Side-chain swaps in a minibinder modelled against dipteran pyridoxal kinase

A phenylalanine lies at the heart of a patch of surface loops on pyridoxal kinase from Diptera, the target of this 68-residue minibinder. All structures and outcomes below are computed, and none has been confirmed by experiment.

Target sequence: MAGATNADIKRVLSIQSHVVHGYVGNKVATYPLQLLGFDVDPLNSVQFSNHTGYKTFKGPVSNEKELATIFEGLEENELLPLYSHLLTGYIGNPLFLRQVGHILKKLRQANPGLVYVCDPVMGDNGQLYVPKELLPVYRDEIIPLADIITPNQFEVELLTEKEVRSEAAVWEAMEWFHQRGIKTVVISSSDLGQPGVLRAFLSQQNGPRLAIDIPKQGGKDLVFTGTGDLFASLFLAHSHGSKDIANVFEKTIASLQAVIKRTVASLPNGGNGPVKAAERELKLVQSKTEIEQPQVLLKAQRLN

Starting binder sequence: VTYDRFRVVFDRRNNTILNLTAEDALHPSAWAAIAAIIAYPSDDDEDIITATVTYDRDTGTVTVERER

That phenylalanine is target Phe57. The binder's second strand runs alongside it, with Leu20, Ile17 and Asn15 forming backbone hydrogen bonds to target Phe57, Gly59 and Val61, respectively. On the binder's first helix, Ala30 and Ile34 meet the same ring, while Trp31 lies against target Val46, Phe48, Thr52 and Tyr90. Each mutant carries one swap in the template, the best design at that point, which is initially the starting binder.

Mutant 1. Y55F removes the hydroxyl from binder Tyr55, a third-strand residue hydrogen bonded to the backbone of target Leu128. The swap is predicted to leave binding about as it is, and the template stands. The phenylalanine rests against target Leu128, Tyr129 and Val130, and this nonpolar contact may offset the lost bond, although contacts also shift elsewhere.

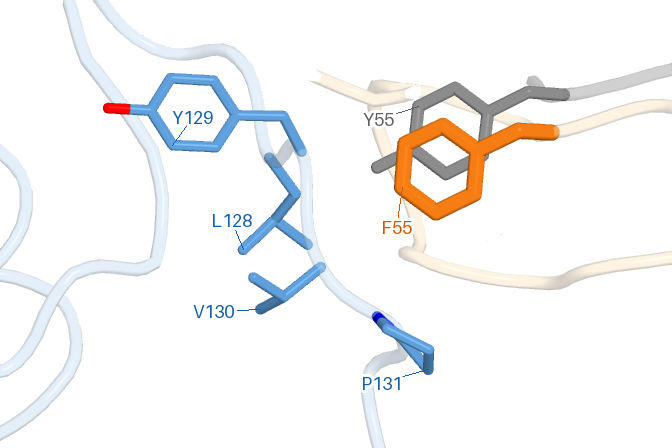
Y55F beside target Leu128, Tyr129, Val130 and Pro131, with the old side chain gray, the new one orange and target residues blue. The close-ups each come from a single predicted structure, whose polar contacts are dashed; only those that persist from model to model count as bonds in the text.

Mutant 2. A30G deletes a helix methyl group that touches target Thr52 and Phe57. Modelled affinity stays roughly level, and alanine is retained. Glycine only grazes target Phe57, suggesting that the methyl contributes little.

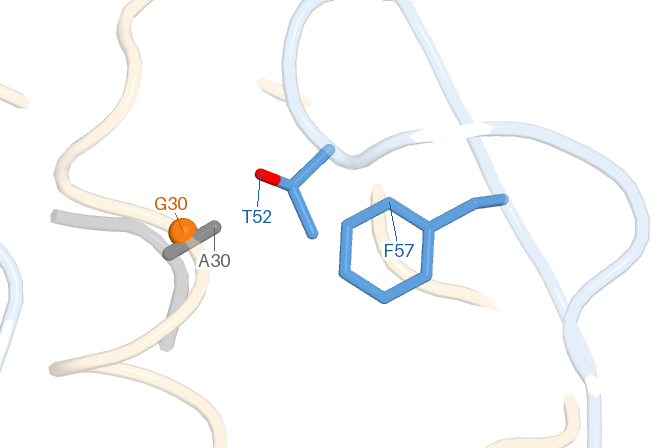
A30G with target Thr52 and Phe57.

Mutant 3. L18Y replaces a second-strand leucine that brushes target Lys58. Interaction is predicted to be strongly disfavoured, and the swap is dropped. The mutant cannot be placed reliably on the target. Since the leucine makes so little contact, the ring may instead disturb the strand that pairs with the target.

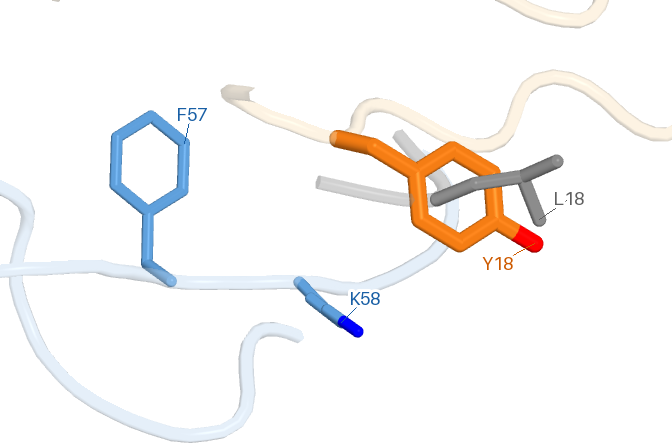
L18Y with target Phe57 and Lys58.

Mutant 4. A32R puts a long, positively charged side chain on the helix, where alanine lightly touches target Tyr129, Val130 and Pro131. The expected effect is weaker binding, so the template is unchanged. No dependable binding geometry emerges; this largely nonpolar patch may offer too little room or compensation for a charged group.

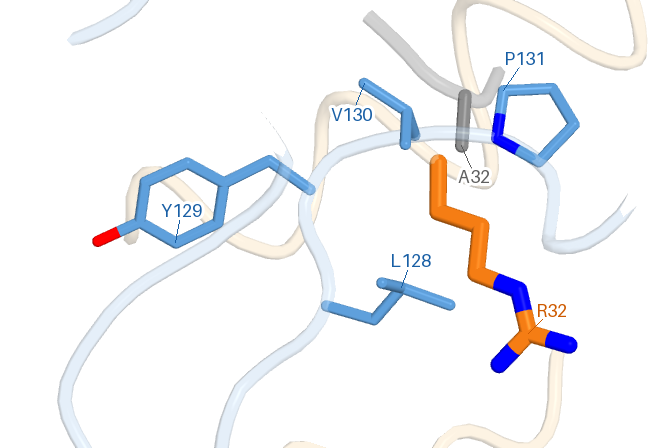
A32R with target Leu128, Tyr129, Val130 and Pro131.

Mutant 5. L18F exchanges the leucine skimming target Lys58 for phenylalanine. Computed affinity falls sharply, and leucine stays. The placement is again uncertain. Tyrosine and phenylalanine fare alike, which implicates the bulk or shape of the ring more than the hydroxyl.

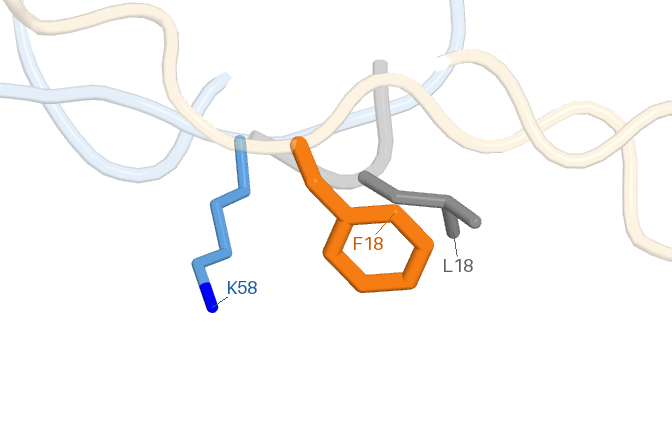
L18F laid onto the template's pose, with target Lys58.

Mutant 6. S29Y enlarges a helix serine in slight contact with target Leu128 and Tyr129. Interaction is predicted to be essentially unaffected, and the swap is not kept. The tyrosine reaches target Gln127 and Tyr129, but contact at this presumably exposed rim seems to add little.

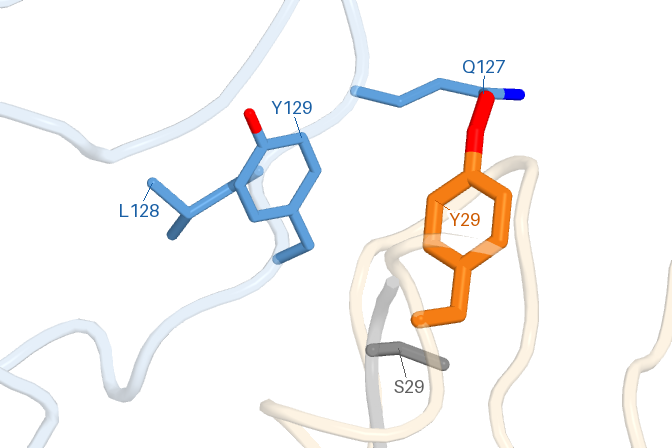
S29Y with target Gln127, Leu128 and Tyr129.

Mutant 7. A32I introduces a branched hydrocarbon where alanine skirts target Tyr129, Val130 and Pro131. The swap is predicted to strengthen binding, and this mutant becomes the template. Isoleucine settles against target Tyr129 and Val130. Elsewhere, binder Arg57 meets target Gln127, while binder Tyr55 loses its hydrogen bond and Asn19 its contact with target Lys58. Isoleucine probably covers a nonpolar surface that alanine hardly reaches, without the length and charge of arginine.

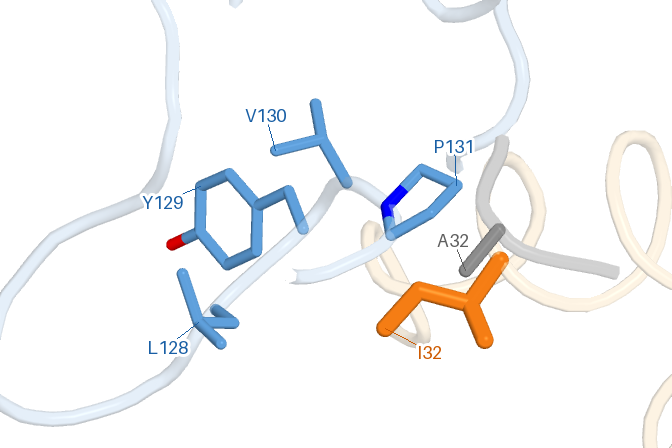
A32I with target Leu128, Tyr129, Val130 and Pro131.

Mutant 8. A22D adds a carboxylate at the end of the second strand, where alanine just touches target Lys55. Modelled affinity drops steeply, and the swap is discarded. The complex has no reliable arrangement, despite the chance of a salt bridge with that lysine. Aspartate may crowd the nearby target backbone or be costly to strip of water.

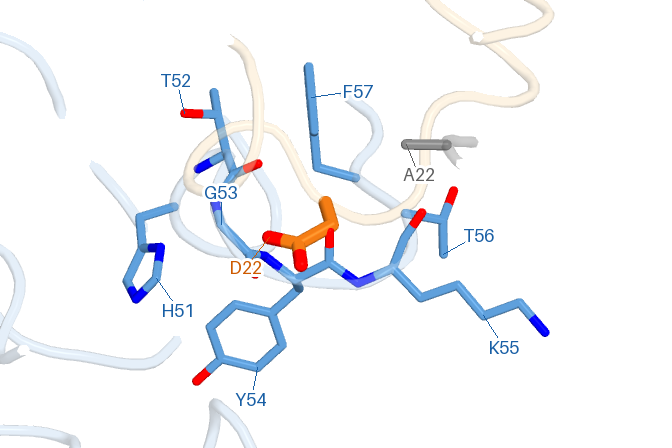
A22D laid onto the template's pose, with the target stretch from His51 to Phe57.

Mutant 9. A25I alters a loop alanine that has no persistent contact with the target. Interaction is expected to be about the same, leaving the template in place. Isoleucine also fails to engage, so its added bulk apparently goes unused, although binder Thr21 now meets target Thr56.

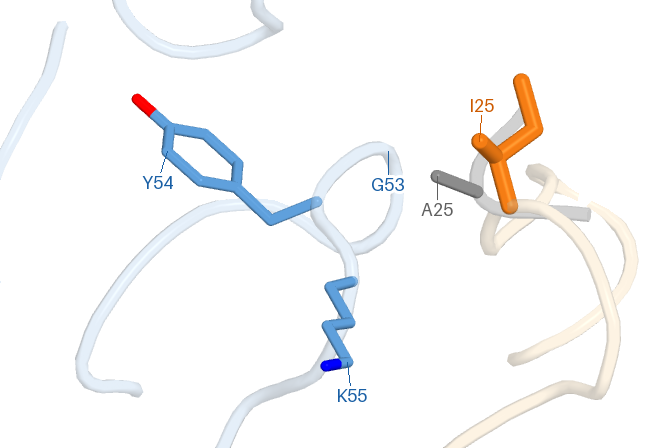
A25I with target Gly53, Tyr54 and Lys55.

Mutant 10. A25E gives the same unengaged alanine a negative charge. The predicted effect is stronger binding, and Glu25 enters the template. Glutamate makes no lasting contact either, so the contacts do not explain the gain. Longer-range attraction to target Lys55 is one possibility, consistent with the indifference to isoleucine.

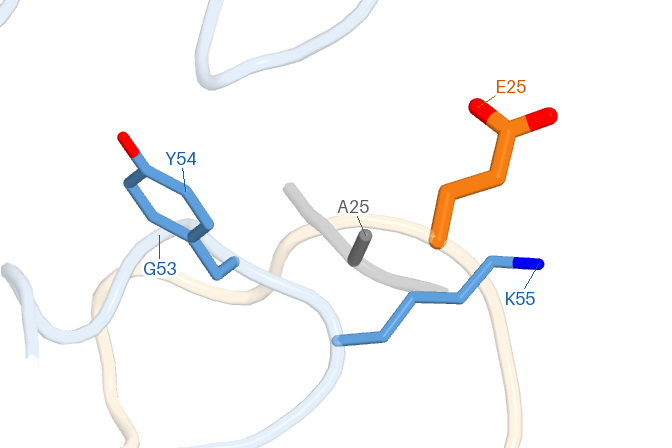
A25E with target Gly53, Tyr54 and Lys55.

Mutant 11. T21S trims a methyl from a strand threonine that lightly contacts target Lys55 and Thr56. Computed affinity holds about level, and threonine remains. Serine lies against target Thr56, while binder Leu26 loses contact with target Gly53. Either small hydroxyl side chain appears adequate.

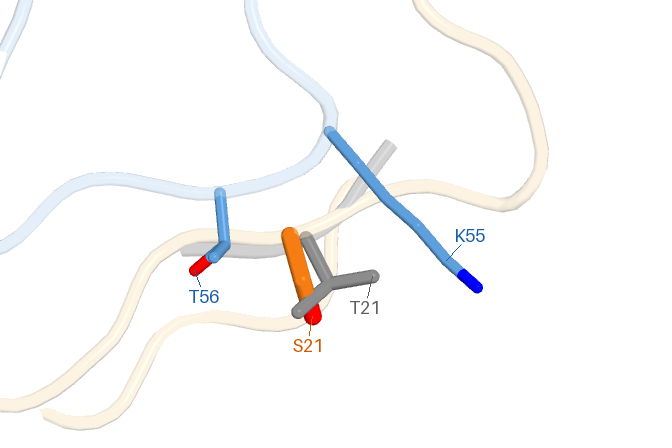
T21S with target Lys55 and Thr56.

Mutant 12. L26G removes a loop side chain that leans on target Gly53 and Tyr54. Interaction is predicted to be strongly favoured, and the mutant takes over as template. Gly26 forms a backbone-to-backbone hydrogen bond with target Gly53, and the backbones of binder Ala22 and Glu23 gain hydrogen bonds to target Lys55. Glycine's small size and conformational freedom probably let the loop fit more closely than leucine allows.

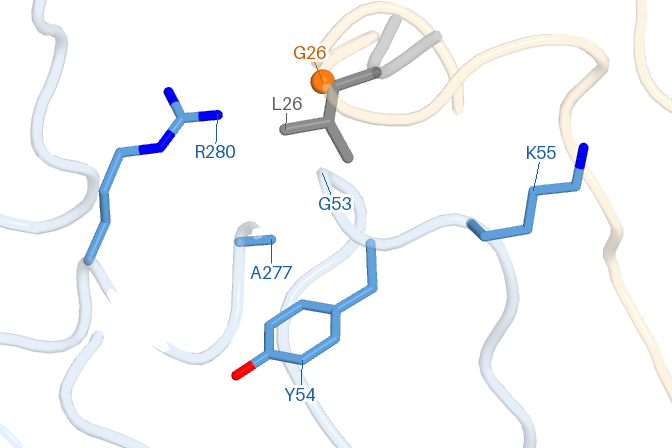
L26G with target Gly53, Tyr54, Lys55, Ala277 and Arg280.

Mutant 13. S42P changes a loop serine that makes no regular target contact. The swap leaves predicted binding much as it is and is not carried forward. Proline likewise stays clear of the target, and stiffening this loop seems immaterial.

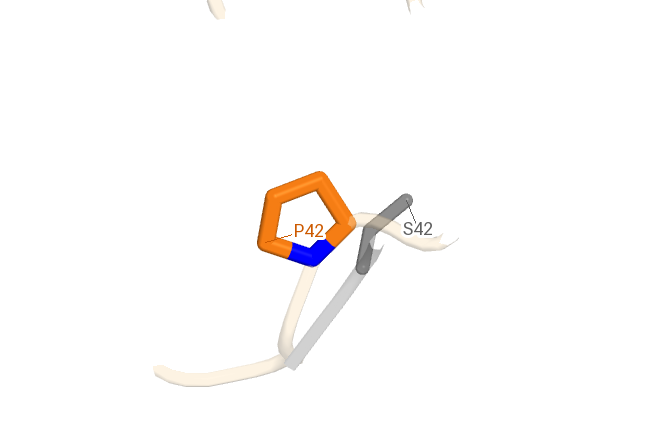
S42P, with no target residue close enough to be drawn.

Mutant 14. R12K replaces a loop arginine that also lies away from the target. Modelled affinity stays near that of the template, which keeps arginine. Lysine preserves the charge and finds no partner on the target, which plausibly accounts for the result.

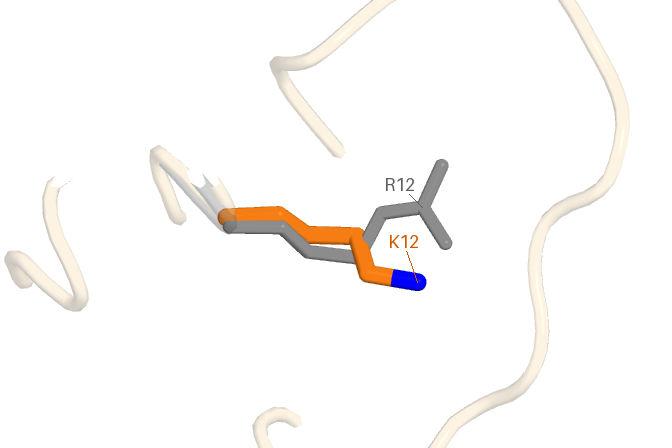
R12K, with no target residue near enough to appear.

Mutant 15. N19S shortens a strand asparagine that hydrogen bonds to target Thr56 and touches Lys58. Interaction is expected to be favoured, and the swap joins the template. Serine only brushes target Thr56, Phe57 and Lys58. However, binder Thr21 gains contact with target Thr56, the Asp24 backbone bonds to target Lys55, and His27 pairs backbones with target Thr52, while the bond from Gly26 to target Gly53 disappears. The smaller residue may allow the strand and loop to reseat.

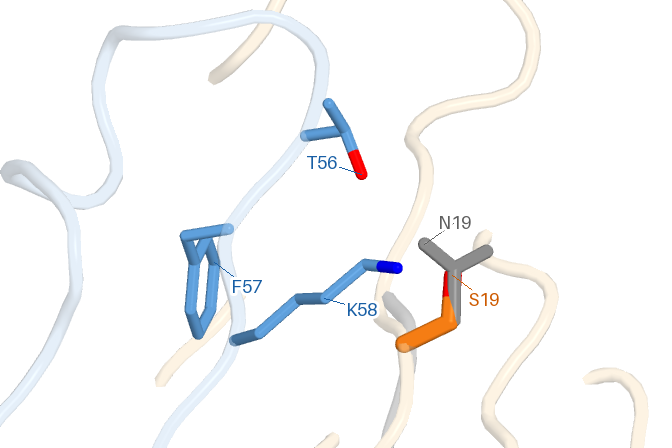
N19S with target Thr56, Phe57 and Lys58.

Mutant 16. D24E lengthens a loop aspartate whose backbone hydrogen bonds to target Lys55. The computed effect is to weaken binding, so aspartate is kept. Glutamate retains only a glancing contact with that lysine. Binder Glu25 now touches target Tyr54 and Lys55 and bonds to the backbone of Ala277, but binder His27 and Tyr55 lose their bonds to target Thr52 and Leu128. With charge unchanged, the extra methylene probably displaces the loop.

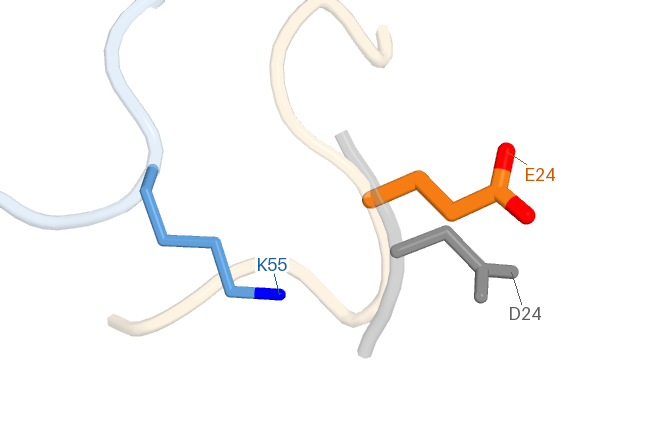
D24E with target Lys55.

The best design overall is mutant 15, which carries A32I, A25E, L26G and N19S. Its interface is modelled with confidence, and its predicted binding is far stronger than that of the starting binder.

Final binder sequence: VTYDRFRVVFDRRNNTILSLTAEDEGHPSAWIAIAAIIAYPSDDDEDIITATVTYDRDTGTVTVERER

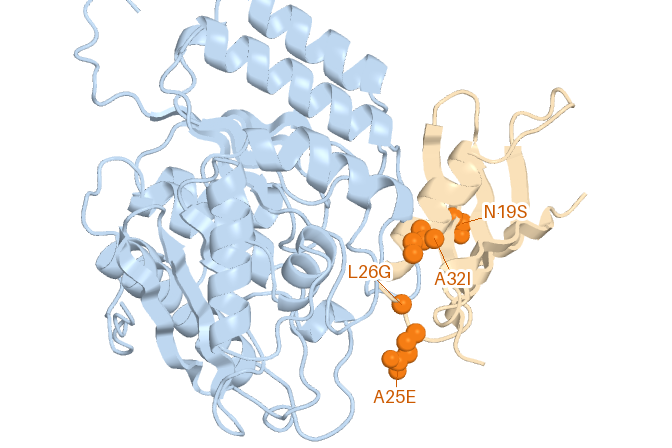
The whole final complex, with the target pale blue, the binder pale orange and side chains that differ from the start as orange spheres.

For this target, the predictions favour a binder whose backbone follows the loops from target Thr52 to Val61. Binder positions 15, 17, 20 and 22 pair with the target backbone, His27 extends the pairing to target Thr52, and the main chain at 22 to 24 engages target Lys55. Compact residues suit this stretch: serine at 19, threonine or serine at 21, alanine at 22, aspartate at 24 and especially glycine at 26. Glutamate at 25 also helps, for uncertain reasons.

The helix supplies the nonpolar contact. Binder Trp31 and Ile34 cover the region around target Phe48, and Ile38 meets target Val61, although none of these is varied here. At 32, the predictions prefer a branched hydrophobic side chain against target Tyr129 and Val130. Binder positions 12, 29, 30, 42 and 55 tolerate the swaps tested without benefit. The choices to avoid, on these predictions, are tyrosine or phenylalanine at 18, aspartate at 22, glutamate at 24, the original leucine at 26 and arginine at 32.